# Antibody design against a sigma-70 region 2 domain

A helical surface that mixes greasy side chains with charges of both signs poses a double problem: a binder must cover the nonpolar patches without leaving nearby polar groups short of partners. Here that surface belonged to an RNA polymerase sigma-70 region 2 domain-containing protein from Phocaeicola, and the binder was an antibody Fv. Every structure and every effect on binding was computed, and none was measured.

Target sequence: MDTTDDFDIKDLISELQANSKKAYTQLYNKYSALLYSFVFKLTKSDTLSQDIVQEAFIKIWINRKELSIDISIKSYLFHLVPNLQ

Starting Fv: VH: EVQLQQPGPVLVKPGASVRMSCKASGYDFDDNPMNWVKQSHGKSLEWIGIIIEELDYTKYNQKFKGKATLTVDTSSSTAYMELNSLTSEDSAVYYCTRHKILKNGVSAMAYWGQGTSVTVSS VL: DVVLTQTPLSLPVNIGDQASISCKSTKSLVNGGGITSLDWYLQKPGQSPQLLIYLVSNRYSGVPDRFSGSGSGTDFTLKISRVEAEDLGVYYCFQDRFPATFGSGTKLEIK

Numbering runs sequentially along each chain. Antibody residues carry HC (heavy chain) or LC (light chain), and unprefixed residues belong to the target. Each step altered the template, meaning the best design up to that point.

## The heavy chain's edge and the W61 and I58 patch

Step 1 combined HC F29->K, HC L55->V and LC F98->K, and was predicted to bind much worse. LC F98 had rested against E55 and I58, with a backbone hydrogen bond to E55, whereas the lysine found no stable partner. HC V55 still covered Y24 and W61, and HC K29 merely grazed N19. Elsewhere, contacts with I62 and N63 shifted. Losing the LC F98 ring was a plausible cause, but the changes were not separated.

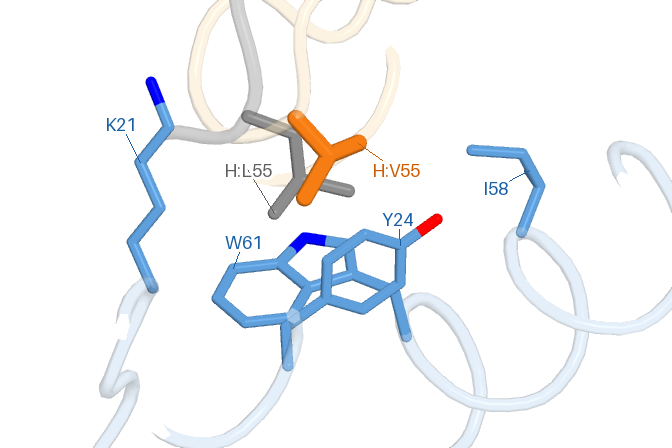
HC L55->V beside K21, Y24, I58 and W61, with the old side chain gray, the new one orange and target residues blue. These views use one predicted model apiece and draw its polar contacts as dashes; the text goes by what most predictions agree on, which may be fewer bonds.

In step 2, HC F29->Y left predicted binding about the same. Neither ring held a steady contact with the target, so the added hydroxyl apparently had nothing to engage.

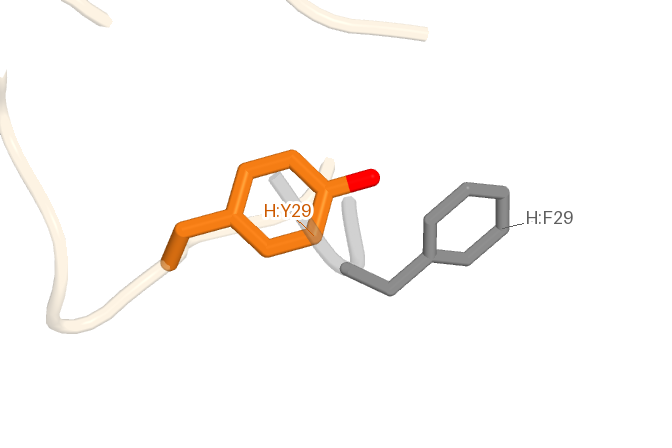
HC F29->Y, with the old binder laid onto the new pose and no target residue near enough to draw.

Step 3, HC D56->E, was likewise expected to make little difference. Both acids formed a salt bridge with K21, suggesting that the flexible lysine could accommodate either length. The starting design remained the template.

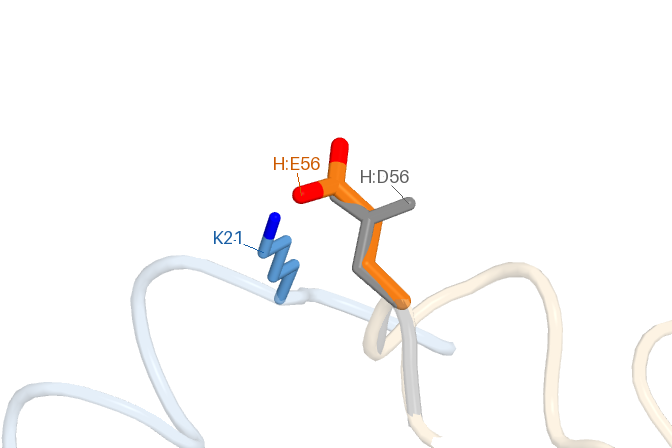
HC D56->E beside K21.

HC Y57->F, in step 4, was expected to help. The ring lay against Q54 and I58 with or without its hydroxyl, and nearby HC K59 gained a hydrogen bond to Q54. A less polar side chain may have suited I58 while leaving Q54 freer to pair. This design became the template.

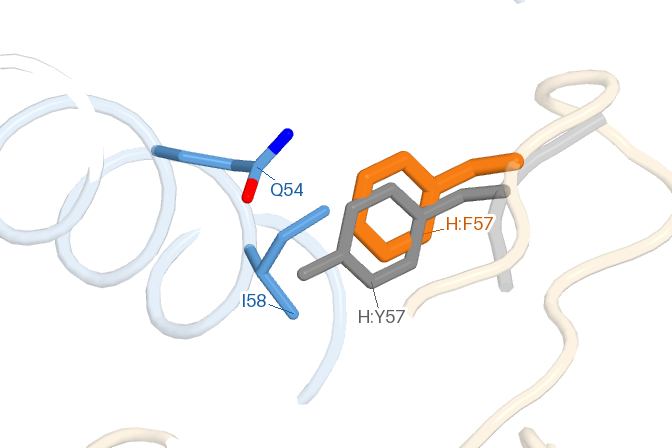
HC Y57->F against Q54 and I58.

## Around E55 and K59

Step 5 made LC F98->D, which was predicted to bind far worse. The phenylalanine had leaned on E55 and hydrogen-bonded to it through the backbone; with aspartate, the complex could not be modelled reliably. Charge repulsion may have contributed, but lysine had also failed to engage here in step 1, so the loss of a large nonpolar surface was the simpler inference.

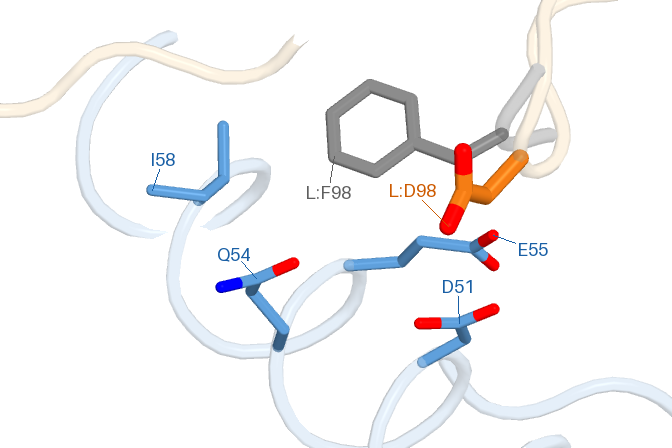
LC F98->D laid onto the earlier pose, near D51, Q54, E55 and I58.

LC D96->Y, in step 6, was expected to hurt badly. The aspartate, in CDR-L3, had formed a salt bridge with the target's K59, and the variant had no dependable binding position. Lost charge pairing, added bulk or both could have been responsible.

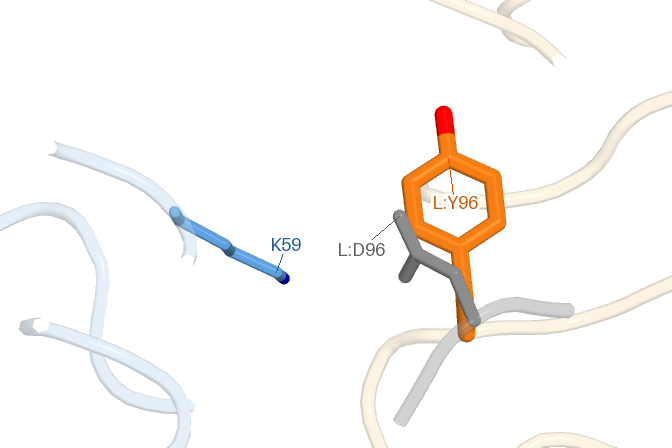
LC D96->Y laid onto the earlier pose, beside the target's K59.

Step 7 brought together HC I50->S, HC K59->N and LC G33->S, and was predicted to bind much worse. In the template, HC I50 had only brushed I62, HC K59 had paired with D51 and Q54, and LC G33 had made a backbone hydrogen bond with H79. The variant's placement was too uncertain to show which change mattered. The step 4 template stood.

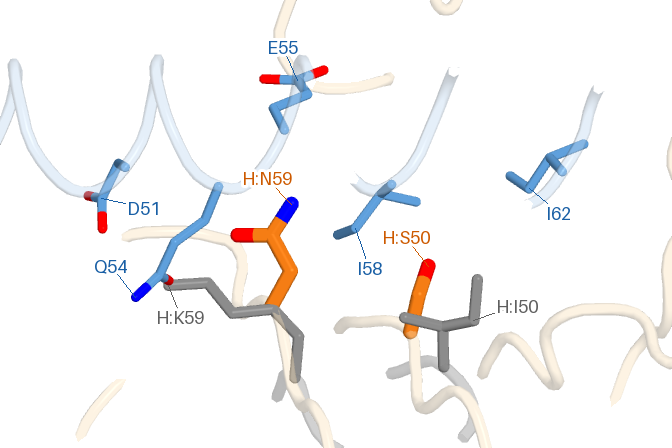
HC K59->N and HC I50->S near D51, Q54, E55, I58 and I62.

## The E66 to Y76 stretch and the target's tail

With HC G105->Y, step 8 was predicted to bind better. The glycine in CDR-H3 had hardly reached N63 and E66. Tyrosine settled against both, extended to L67 and Y76, and formed backbone-involving hydrogen bonds with E66. A broad ring with a polar tip probably suited this mixed, previously uncovered surface. The change was carried forward.

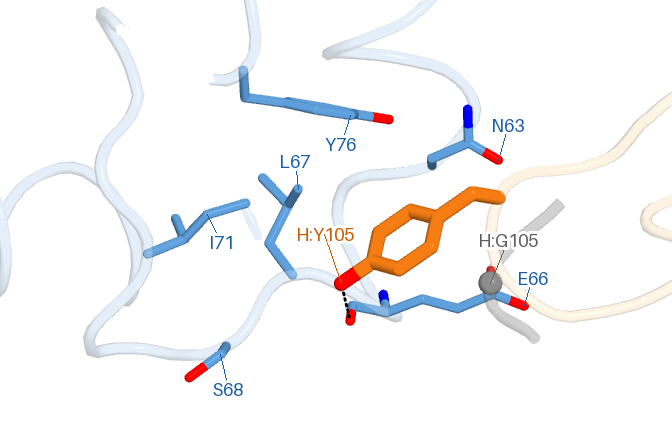
HC G105->Y among N63, E66, L67, S68, I71 and Y76.

Step 9, LC R97->K, was expected to hurt greatly. Arginine had lain against E55 and P82, but lysine kept only P82, and LC N31 lost its hydrogen bond to the H79 backbone. Since the charge was preserved, arginine's reach and flat guanidinium group seemed to matter, perhaps by supporting CDR-L1. The template kept arginine.

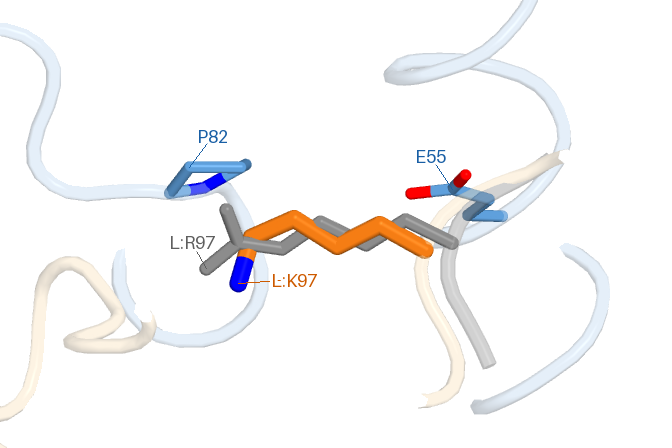
LC R97->K near E55 and P82.

Step 10 joined HC I101->P, HC V106->T and LC G32->L, and was predicted to bind better. LC L32 retained the glycine's backbone hydrogen bonds with H79 and V81 while adding side-chain contact with F38, H79, V81, P82 and N83. HC P101 lay against K65 and E66, where isoleucine had met I62, and HC T106 stayed marginal, like the valine. HC Y105 gained contact with S68 and a backbone hydrogen bond to Y76, while HC K59 lost its bonds to D51 and Q54. Leucine filling a largely nonpolar niche was an attractive explanation, but no change was tested alone. All three entered the template.

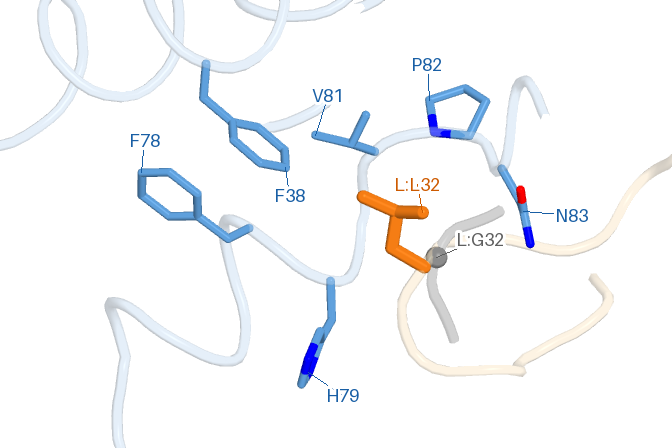
LC G32->L among F38, F78, H79, V81, P82 and N83.

In step 11, LC S37->I was expected to be roughly neutral and was not kept. Neither residue engaged the target steadily, so the extra nonpolar bulk apparently covered nothing useful. HC P101 lost touch with K65.

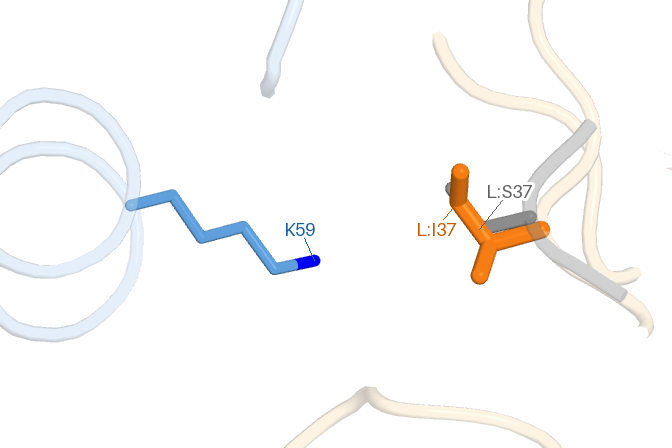
LC S37->I, with the target's K59.

## The CDR-H2 face

HC L55->D, in step 12, was predicted to bind worse and was dropped. Leucine had covered Y24 and W61, whereas aspartate instead formed a salt bridge with K21. HC E54 lost W61 and HC F57 lost Q54 and I58, although other residues picked up contacts with W61 and I62. An exposed charge pair was probably poor compensation for nonpolar packing, which valine had preserved in step 1.

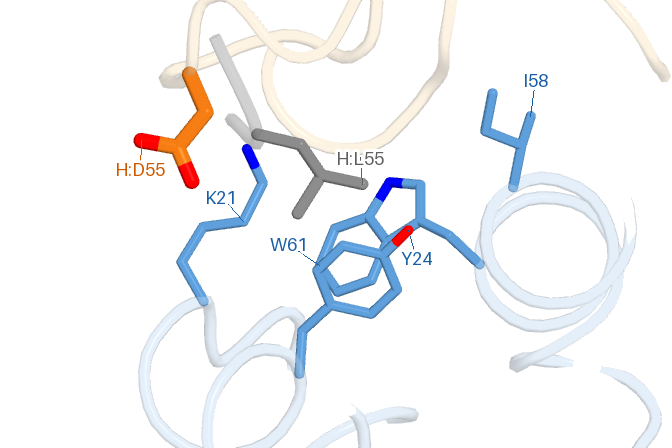
HC L55->D near K21, Y24, I58 and W61.

Step 13, HC F57->L, was predicted to bind about as well as the template, which kept phenylalanine. Leucine held I58 but gave up Q54, to which HC K59 again hydrogen-bonded. Together with step 4, this suggested that nonpolar cover of I58 mattered more than an aromatic ring.

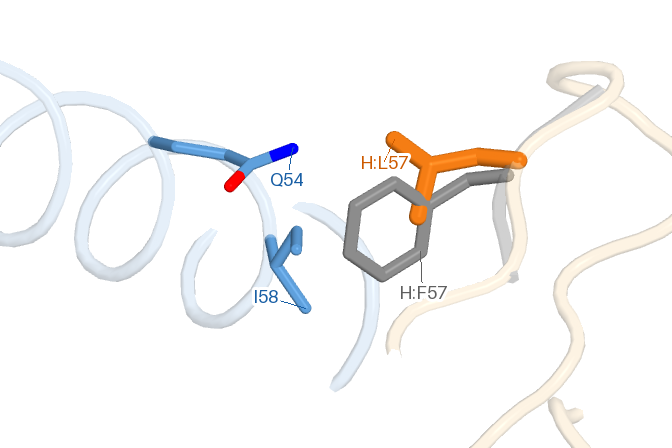
HC F57->L beside Q54 and I58.

## Backbone contacts at the rim

For step 14, LC V30->L, no real shift in binding was predicted. Both residues touched N83 and bonded to it backbone to backbone, an interaction that presumably gained nothing from a longer side chain.

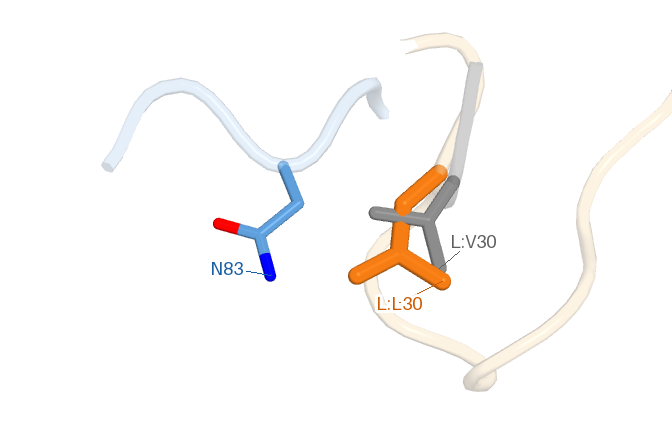
LC V30->L beside N83.

HC D31->S, in step 15, was expected neither to help nor to hurt. Both versions made a backbone hydrogen bond with R64. The starting design's salt bridge there was already absent from the template, which may explain why the charge was dispensable. Neither this change nor the preceding one was kept.

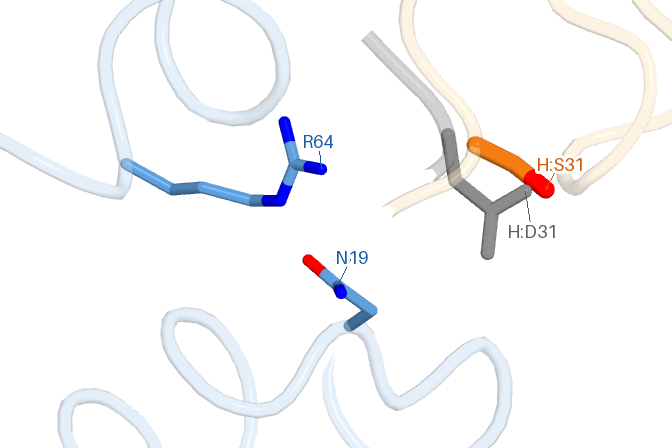
HC D31->S near N19 and R64.

## What the predictions favored

The best design came from step 10 and carried HC Y57->F, HC I101->P, HC G105->Y, HC V106->T and LC G32->L. It was predicted to bind far better than the start, with a confidently modelled interface.

Best Fv: VH: EVQLQQPGPVLVKPGASVRMSCKASGYDFDDNPMNWVKQSHGKSLEWIGIIIEELDFTKYNQKFKGKATLTVDTSSSTAYMELNSLTSEDSAVYYCTRHKPLKNYTSAMAYWGQGTSVTVSS VL: DVVLTQTPLSLPVNIGDQASISCKSTKSLVNLGGITSLDWYLQKPGQSPQLLIYLVSNRYSGVPDRFSGSGSGTDFTLKISRVEAEDLGVYYCFQDRFPATFGSGTKLEIK

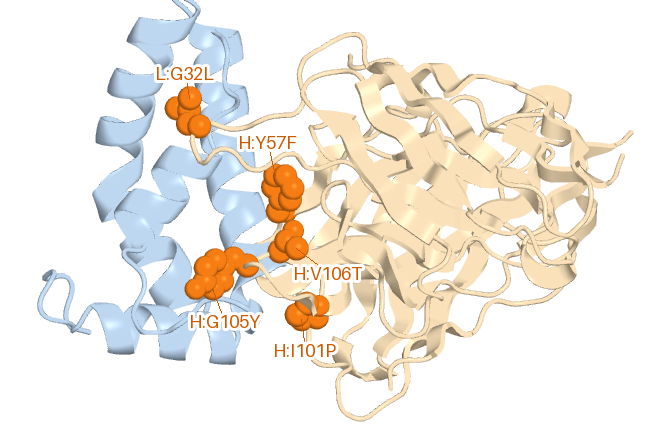
The final complex, with the target pale blue, the binder pale orange and side chains that differ from the start as orange spheres.

The predictions favored nonpolar cover of the helical face: leucine at HC 55 over Y24 and W61, and phenylalanine or leucine at HC 57 over I58. They favored tyrosine at HC 105, spanning E66 to Y76. Leucine at LC 32, added to CDR-L1's backbone bonds with the target's tail, was supported only in combination with HC P101 and HC T106.

CDR-L3 appeared least tolerant, favoring aspartate at LC 96 for the target's K59, arginine at LC 97 against P82, and phenylalanine at LC 98 against E55 and I58. Either acid served at HC 56 for K21, while the single changes at HC 29, HC 31, LC 30 and LC 37 offered nothing. The predictions argued against putting charge in place of nonpolar packing at HC 55 or LC 98, removing the acid at LC 96, and treating lysine as a substitute for arginine at LC 97.